# Shaping an antibody against a bacterial RidA

Our target was RidA, a bacterial enamine deaminase. The site was a largely helical surface that mixed hydrophobic and polar side chains, with a short loop alongside.

Here is the target sequence: MQKRTIDSWKWAEGTNSVQAVEIKQCEGTLYCSGQVAIDANGIPSSGNMREQFIQTTQNLEQLIKESGYECNGIVRLNVYTTSNNEFFSSCVDLYQGWIQKHNIKQATTLIEVAGLFAGLTIELEATVVK

The binder began as this antibody Fv: VH: QVQLQQSGADLVRPGASVKLSCTASGFNLTRHAMHWVKQRPEQGLEWIGRILEYYDNRKYAPKFQDKATLTADTSSNTAYLQLSSLTSEDTAVYYCGRLNGRASWGQGTTLTVSS VL: DIVMTQSQKLMSTSVGDRVSITCKASQIVGFGHAWYQQKPGQSPKPLIYLGSMRFTGVPDRFTGSGSGTDFTLTINNVQSDDLADYFCLQYISDGLTFGAGTKLELK

The predicted pose of the binder on its target:
């Protein structure tokens, strides 16, 4: 597998994403459903966005591992929030830490949405390669 | 109430090491990125680094890569800044803090390095 | 490294005045910009985050404006309690850089 990152704009340095990721000759591609803060019994979190972010990343990590992939293989990440202001004020340190823990080099879209399943406030959707 | 309580002023000799502490109340310190900054007399703030213990990650400004070590202890809810091979250049006030929408900073620790 | 430049080191003002303190970043920092106040012997106190959002307890006479590379802290109806040093900082990257500060004092 050949992975190439493209980082065309200086302003984007340190944003915890790259402008594009090119993949050639990968062994597999995993398209994950969006993950939210729901436990194994289908019970949604009653926590705030910060608590939901932690549980959402745990759920995403588990899904990727169970599928025979690794989080460092994430090449595309969509982040859906019900409030971008809340995300940047209360979650961004965890987000940066999670990206660094797994050495993720990914193209990212972060957008604010009107609502998420079960009144939850954050959702992560990954595309992973190996 | 969120508070960060830093260790008291310290006077040390050149060549020694020191470990400064920053204890949180009102939140779980290990689940936040905790930053350390240095302020020399009549100078601005200089970022040393940060620790996010939950993800076992540390990042240091290049100037401090070989000077500073950041650790944290979950049981005491305390972050530590260790400074090694002290010189007069290390005489400063050191602050710990967190960012985000509820930013909070400790009261500072004055370190004096004197022969 | 992103350099934060506060071109004025010292500004003299009077109680009741309107003061604007400027900060220029060497590259775009977008909304990853903040303002802090510091009085002698005290820790830095947060004023503005995300470029324009006031921290809890900061009076509305403090306003942050600007985007990209050019940011301004405006203090309307200056009070004697506002006499302090003011620092800008960026936190768009996973590393902070600070302006050198602007001291606000009475004429």
């Amino acid at each position: 597998m050949q992975k190439r990152t493209i980082d065309s704009w200086k302003w984007a340095e340190g944003t915890n994403s790259v402008q594009a990721v090119e993949i050639k000759q990968c062994e597999g591609t995993l398209y994950c459903s969006g993950q939210v803060a729901i436990d194994a019994n289908g019970i949604p979190s009653s926590g705030n966005m910060r608590e939901q972010f932690i549980q959402t990343t745990q759920n995403l990590e588990q899904l990727i591992k169970e599928s025979g992939y690794e989080c460092n293989g994430i090449v595309r990440l969509n982040v859906y929030t019900t409030s971008n202001n809340e995300f940047f004020s209360s979650c961004v340190d965890l987000y940066q830490g999670w990206i660094q823990k797994h050495n993720i080099k990914q193209a990212t879209t972060l957008i604010e949405v009107a609502g998420l399943f079960a009144g939850l406030t954050i959702e992560l959707e990954a595309t992973v390669v190996k | 109430q969120v508070q960060l309580q830093q260790s008291g002023a310290d006077l040390v000799r050149p060549g020694a090491s020191v470990k400064l502490s920053c204890t949180a109340s009102g939140f779980n310190l290990t689940r936040h990125a905790m930053h350390w900054v240095k302020q020399r007399p009549e100078q601005g703030l200089e970022w040393i680094g940060r620790i996010l213990e939950y993800y076992d990650n540390r990042k240091y400004a290049p100037k401090f890569q070989d000077k500073a070590t950041l650790t944290a202890d979950t049981s005491s809810n305390t972050a530590y800044l260790q400074l090694s091979s002290l010189t007069s250049e290390d005489t400063a006030v050191y602050y710990c803090g967190r960012l985000n929408g509820r930013a909070s900073w400790g009261q500072g620790t004055t370190l004096t390095v004197s022969s | 490294d992103i350099v934060m430049t506060q071109s004025q080191k010292l500004m003299s003002t009077s109680v009741g005045d309107r003061v604007s303190i400027t900060c220029k970043a060497s590259q775009i920092v977008g909304f990853g910009h903040a303002w802090y106040q510091q009085k002698p012997g005290q820790s830095p106190k947060p004023l503005i985050y995300l470029g324009s959002m006031r921290f809890t307890g900061v009076p509305d006479r403090f306003t942050g404006s600007g985007s990209g590379t050019d940011f301004t802290l405006t203090i309307n109806n200056v009070q004697s309690d506002d006499l302090a040093d003011y620092f800008c900082l960026q936190y768009i990257s996973d590393g902070l850089t600070f302006g050198a500060g602007t001291k606000l004092e009475l004429k």

Every structure and binding effect that follows came from computation, not from measurement. Residues are numbered sequentially along each chain, rather than by an antibody convention.

## 1. Heavy-chain Y55->R and N100->T

We began with heavy-chain Y55->R in CDR-H2 and N100->T in CDR-H3, and the predicted effect was strongly negative. Y55 had rested against target L94, G97, W98 and K101, and N100 against target S89. The variant could not be placed reliably. Arginine plausibly suited that largely hydrophobic patch poorly, especially beside a lysine, though either mutation could have contributed.

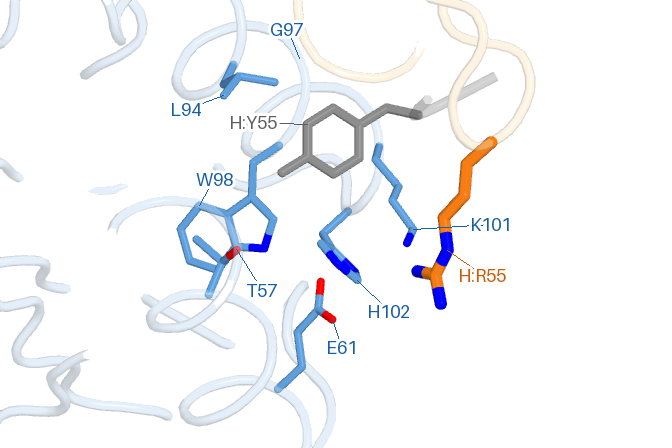
Heavy-chain Y55->R is overlaid on the earlier pose near target L94, G97, W98 and K101, with the old side chain gray, the new one orange and target residues blue. Each close-up shows one of several predicted models, with close polar atoms joined by dashes; the text counts only contacts that most of the models share.

## 2. Heavy-chain R31->T; light-chain Y91->S and D94->S

Heavy-chain R31->T in CDR-H1, with light-chain Y91->S and D94->S in CDR-L3, gave a predicted gain and became the best design so far. T31 kept the backbone hydrogen bond to target R50 but gave up packing against target I54. Removing a positive charge near that arginine may have helped.

S94 lost the aspartate's hydrogen bond to target Q100, while S91 grazed target Q96, where tyrosine had made no lasting contact. Light-chain I92 also gained contact with target G14. All three mutations were carried forward.

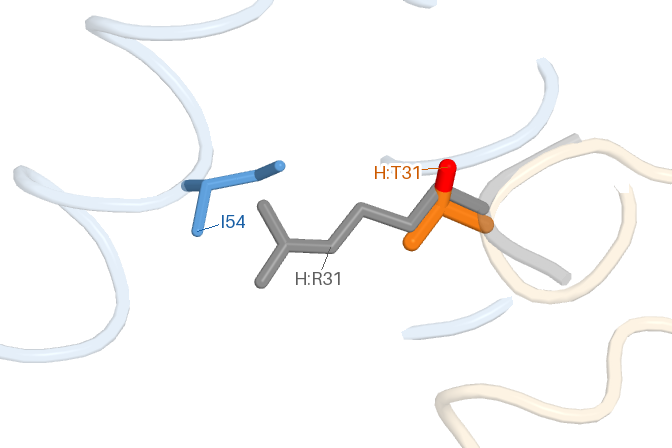
Heavy-chain R31->T is shown beside target I54.

## 3. Heavy-chain T31->W, Y54->Q and R102->E

With heavy-chain T31->W, Y54->Q and R102->E, one in each CDR, the antibody was much less likely to bind, by the model. W31 kept its backbone bond and reached target I54. But Q54 lost both of the tyrosine's roles, packing against target I54 and hydrogen bonding to target Q58. E102 removed a like charge near target R50, yet also lost contact with target S90. The lost contacts apparently outweighed any benefits.

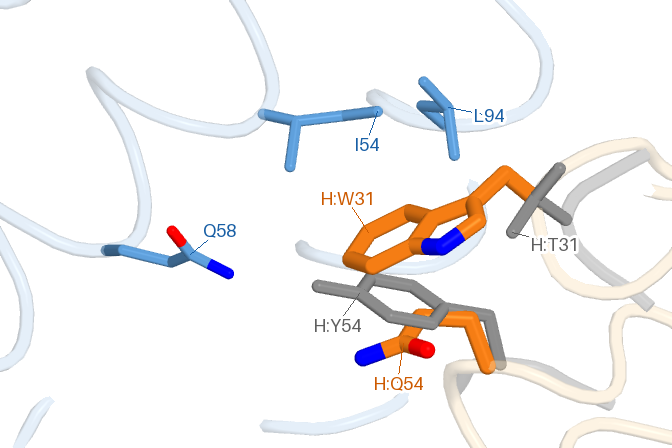
Heavy-chain T31->W and Y54->Q appear with target I54, Q58 and L94.

## 4. Heavy-chain N100->D and A103->D

Next came heavy-chain N100->D and A103->D in CDR-H3, and a large predicted loss. N100 had hydrogen bonded to the backbone of target F88 and leaned on target S89, whereas A103 had no stable contact. No dependable pose emerged. Two new negative charges so close together may have disturbed the loop.

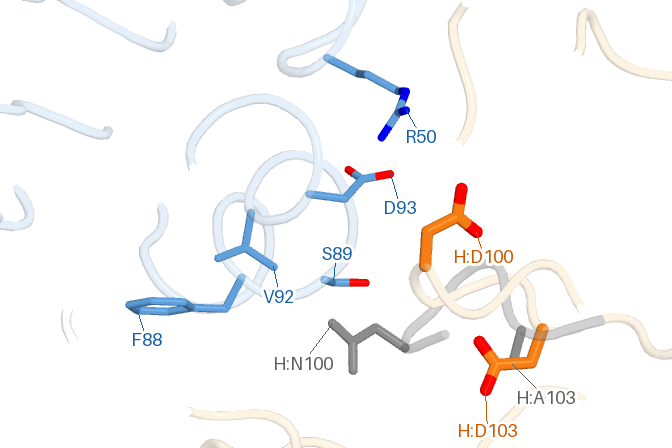
Heavy-chain N100->D and A103->D are overlaid on the earlier pose near target R50, F88, S89 and D93.

## 5. Heavy-chain A33->S; light-chain I92->V

Heavy-chain A33->S in CDR-H1 and light-chain I92->V in CDR-L3 had a sharply negative predicted effect. A33 had sat against target D93 and made a backbone hydrogen bond to it, while I92 had touched target G14. The variant's placement was uncertain. Perhaps the close fit at position 33 left no room for a hydroxyl, but this step did not separate the mutations.

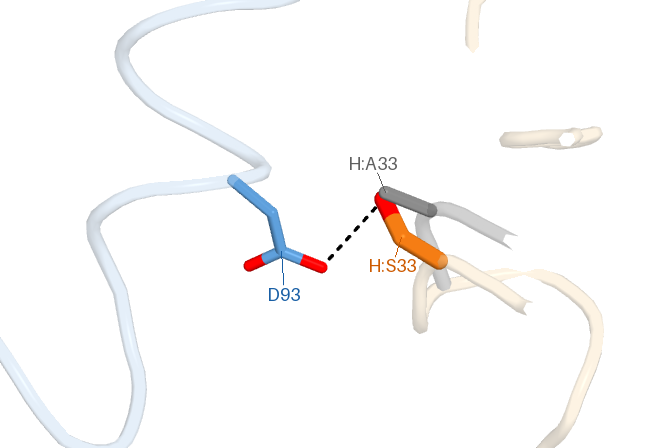
Heavy-chain A33->S is shown beside target D93.

## 6. Heavy-chain N57->A, N100->D and G101->I; light-chain I92->V

This step combined heavy-chain N57->A, N100->D and G101->I with light-chain I92->V. The result was more likely to bind, by the model, and became the best design so far.

In CDR-H2, A57 still lay against target G97 and Q100, so a methyl group apparently sufficed. I101 bonded backbone to backbone with target S89, while D100 and V92 kept only glancing contacts. The new interactions lay elsewhere: heavy-chain T31 met target I54, and heavy-chain H32 and Y55 hydrogen bonded to target R50 and T57, respectively. Heavy-chain R102 also no longer sat close to target R50, suggesting that the interface had resettled.

Notice that N100->D and I92->V had both appeared in earlier losses. Their company evidently mattered.

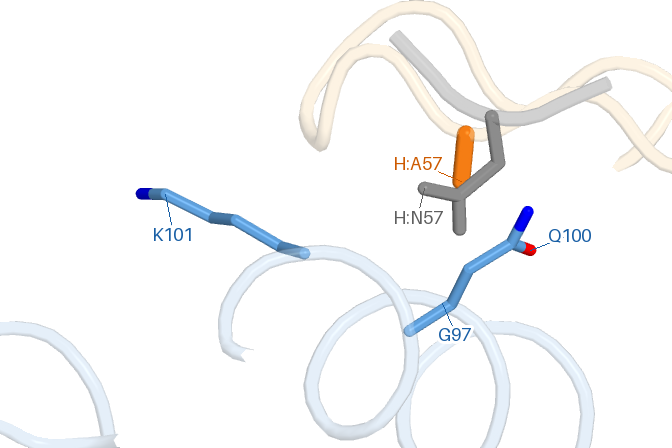
Heavy-chain N57->A appears with target G97, Q100 and K101.

## 7. Heavy-chain A33->Y, R50->N, Y55->F and D100->L

Heavy-chain A33->Y, R50->N, Y55->F and D100->L produced a steep predicted loss. Heavy-chain A33, R50 and Y55 had hydrogen bonded to target D93, Q100 and T57, respectively; D100 had scarcely engaged. Without a trustworthy new pose, we could only infer that tyrosine crowded position 33, or that the shorter asparagine and the missing hydroxyl cost hydrogen bonds.

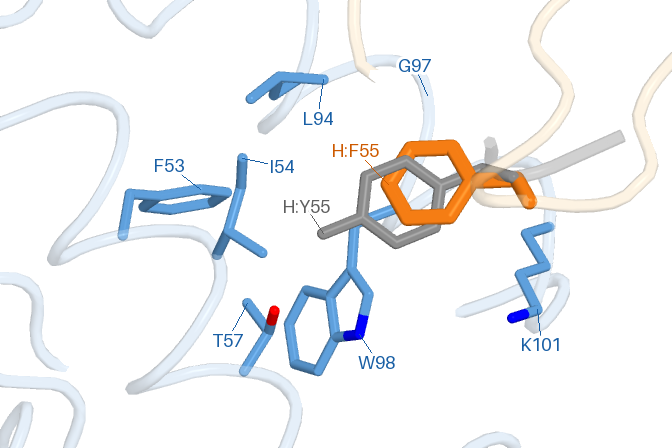
Heavy-chain Y55->F is shown among target T57, L94, G97, W98 and K101.

## 8. Heavy-chain R50->F and L52->R; light-chain S93->N and S94->L

For heavy-chain R50->F and L52->R with light-chain S93->N and S94->L, the predicted effect was strongly negative. In CDR-H2, R50 had bonded to target Q100 and L52 had covered target L94. The CDR-L3 serines had merely brushed the surface around target Q96. The variant found no convincing pose. Phenylalanine could not supply arginine's hydrogen bond, and a charge against a target leucine was probably costly.

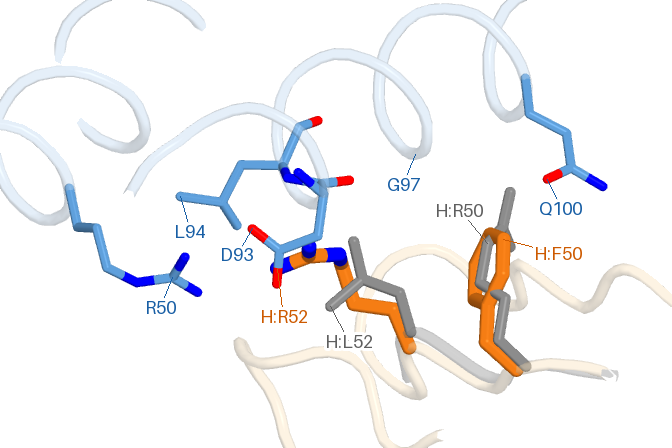
Heavy-chain L52->R and R50->F are overlaid on the earlier pose near target D93, L94, G97 and Q100.

## 9. Heavy-chain Y55->F and R58->K; light-chain F31->T and S94->G

Heavy-chain Y55->F and R58->K, together with light-chain F31->T and S94->G, left the antibody far less likely to bind, by the model. F55 kept the ring's packing but lost the hydrogen bond to target T57. In CDR-L1, T31 only skimmed target F88, which phenylalanine had packed against, and Q27 lost its bond to the backbone of target W11.

K58 preserved the backbone bond to target Q100, and position 94 stayed peripheral. The missing hydroxyl and the weakened CDR-L1 contacts were thus the likelier causes.

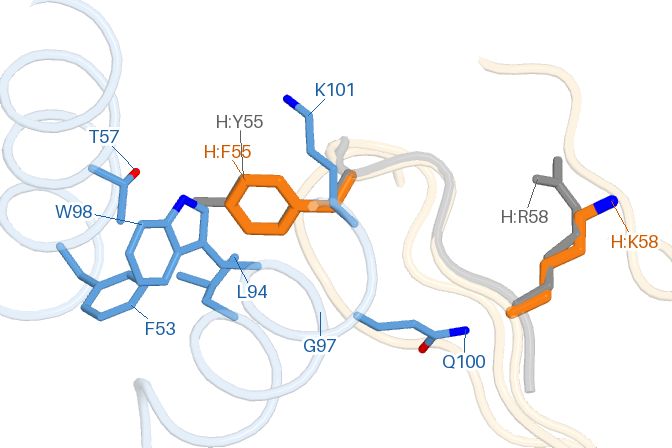
Heavy-chain Y55->F and R58->K appear with target T57, L94, W98 and Q100.

## 10. Heavy-chain L52->F, Y55->R and I101->M; light-chain Q27->F

Heavy-chain L52->F, Y55->R and I101->M, plus light-chain Q27->F, brought a large predicted loss. L52 and Y55 had shared the patch around target L94, I101 had bonded to the backbone of target S89, and Q27 had both packed and bonded with target W11. The new contacts could not be resolved. As in step 1, a charge replacing the ring at position 55 was a reasonable suspect.

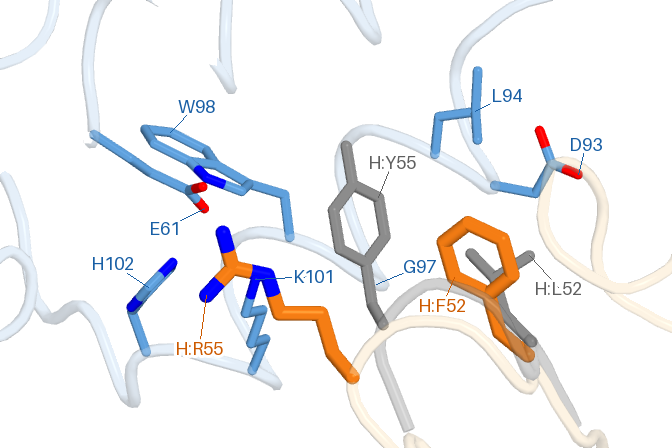
Heavy-chain Y55->R and L52->F are overlaid on the earlier pose near target L94, G97, W98 and K101.

## 11. Heavy-chain L52->T; light-chain L50->F

Pairing heavy-chain L52->T with light-chain L50->F in CDR-L2 made binding much less likely, by the model. These leucines had contacted target L94 and N85, respectively, and the variant had no reliable placement. Threonine may have been too short and polar, or phenylalanine too bulky. With arginine and phenylalanine also appearing in losses, position 52 seemed to prefer leucine's particular shape.

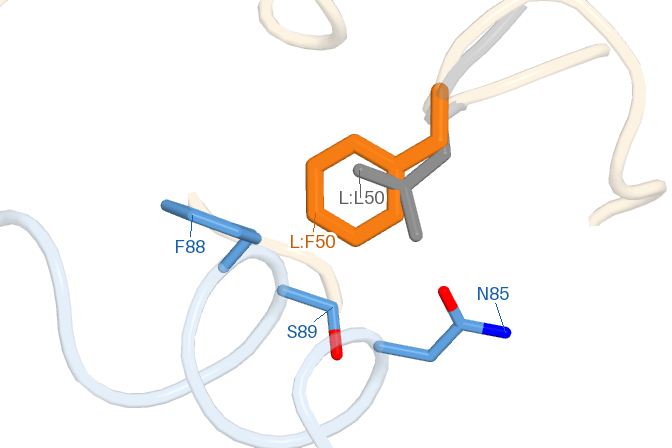
Light-chain L50->F is overlaid on the earlier pose near target N85, F88 and S89.

## 12. Heavy-chain Y54->Q and Y55->I

Heavy-chain Y54->Q and Y55->I replaced the neighbouring CDR-H2 tyrosines, at a large predicted loss. Together their rings had covered target I54, L94, G97, W98 and K101, with hydrogen bonds to target Q58 and T57. No clear pose remained, presumably because neither replacement combined a broad ring with a polar tip.

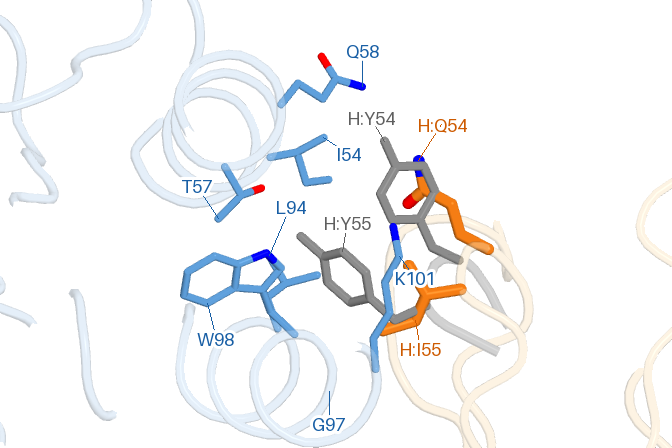
Heavy-chain Y55->I and Y54->Q are overlaid on the earlier pose near target I54, T57, Q58 and W98.

## 13. Heavy-chain A33->S and A57->P; light-chain Y49->K and L50->Y

Here heavy-chain A33->S and A57->P accompanied light-chain Y49->K and L50->Y, and the predicted effect was heavily negative. A33 had fitted against target D93, and A57 against target G97 and Q100. Framework residue Y49 had met target S89, with L50 on target N85. The pose became too uncertain to assign a cause. Proline might have strained CDR-H2, and serine at position 33 had again accompanied a loss.

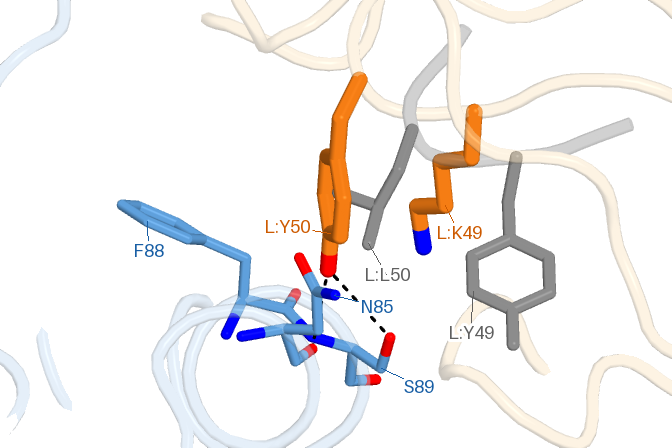
Light-chain L50->Y and Y49->K appear with target N85, F88 and S89.

## 14. Heavy-chain T31->V and Y55->M; light-chain F31->R

After heavy-chain T31->V and Y55->M and light-chain F31->R, the design was far less likely to bind, by the model. T31 had engaged target R50 and I54, Y55 the patch around target W98, and F31 target F88. The variant could not be positioned with confidence. Trading two aromatic rings for flexible chains probably weakened packing in both patches.

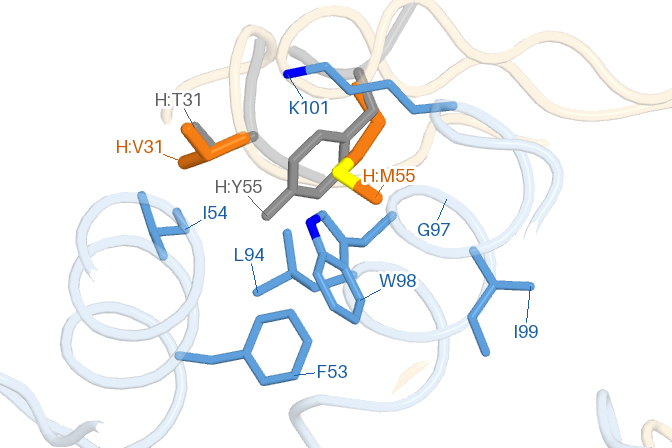
Heavy-chain Y55->M and T31->V are overlaid on the earlier pose near target I54, L94, W98 and K101.

## 15. Heavy-chain Y55->F; light-chain L50->I

Heavy-chain Y55->F and light-chain L50->I gave a predicted loss, though a milder one than the earlier losses. I50 still touched target N85, and F55 retained the tyrosine's packing partners. What disappeared was the hydrogen bond to target T57. This was our clearest hint that the hydroxyl mattered, although an effect of isoleucine could not be excluded.

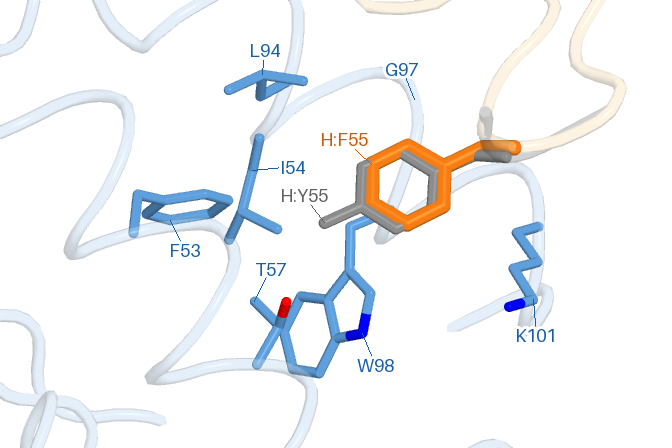
Heavy-chain Y55->F is shown with target T57, L94, G97, W98 and K101.

## 16. Heavy-chain I101->N; light-chain G30->F

Heavy-chain I101->N in CDR-H3 and light-chain G30->F in CDR-L1 had a positive predicted effect, and both were kept. N101 retained the backbone bond to target S89 and added packing there. F30 laid a ring against target W11, where glycine had made no lasting contact.

Light-chain Q27 lost its bond to the backbone of target W11, but light-chain Q27, F31 and L50 gained packing against target K10, V92 and S89, respectively. Broader coverage plausibly explained the gain, though neither mutation was tested alone.

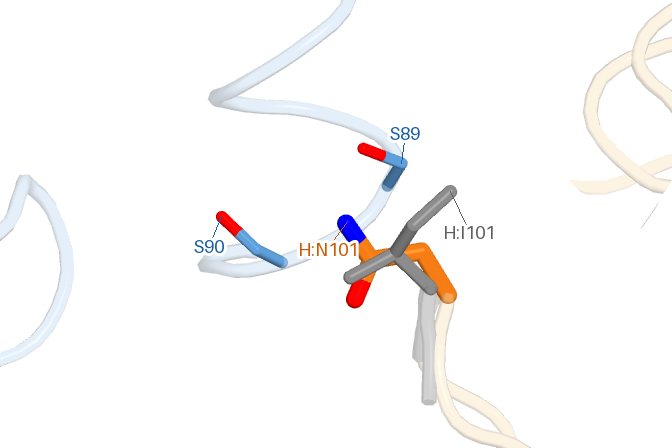
Heavy-chain I101->N appears beside target S89 and S90.

## What this target favored

The best design overall carried the mutations of steps 2, 6 and 16. By the model, it was far more likely to bind than the starting antibody, and its interface was predicted with confidence.

Here is its sequence: VH: QVQLQQSGADLVRPGASVKLSCTASGFNLTTHAMHWVKQRPEQGLEWIGRILEYYDARKYAPKFQDKATLTADTSSNTAYLQLSSLTSEDTAVYYCGRLDNRASWGQGTTLTVSS VL: DIVMTQSQKLMSTSVGDRVSITCKASQIVFFGHAWYQQKPGQSPKPLIYLGSMRFTGVPDRFTGSGSGTDFTLTINNVQSDDLADYFCLQSVSSGLTFGAGTKLELK

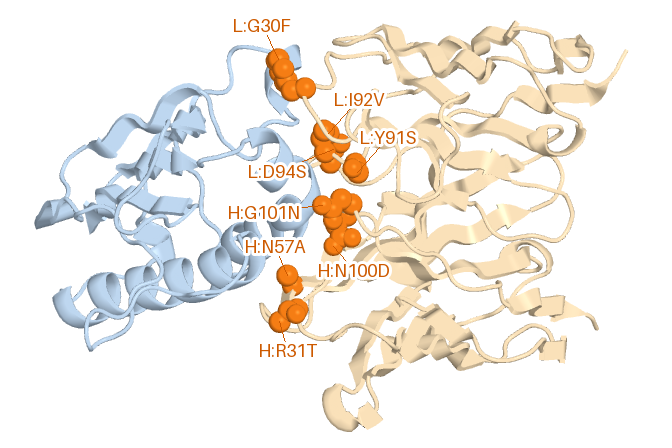
The whole final complex is shown with the target pale blue, the binder pale orange and the side chains that differ from the start as orange spheres.

So what should we take away? The predictions favored a CDR-H2 that combined hydrophobic packing with hydrogen bonds. Heavy-chain L52 covered target L94, heavy-chain Y54 engaged target I54 and Q58, and heavy-chain Y55 lay across the patch around target W98 while bonding to target T57. Heavy-chain R50 supplied a long hydrogen-bond donor for target Q100.

Around that core, they favored compact residues making backbone hydrogen bonds: heavy-chain T31, A33 and N101, facing target R50, D93 and S89, with heavy-chain H32 also bonding to target R50. From the light chain they favored hydrophobic cover, with F30 on target W11, F31 on target F88 and V92, and L50 across target N85, F88 and S89.

Because mutations always came in groups, each single-position preference remained an inference. With that caution, the predictions favored keeping both CDR-H2 tyrosines, hydroxyls included, and the ring at light-chain position 31, while avoiding added bulk at heavy-chain position 33 and positive charge at heavy-chain positions 52 and 55.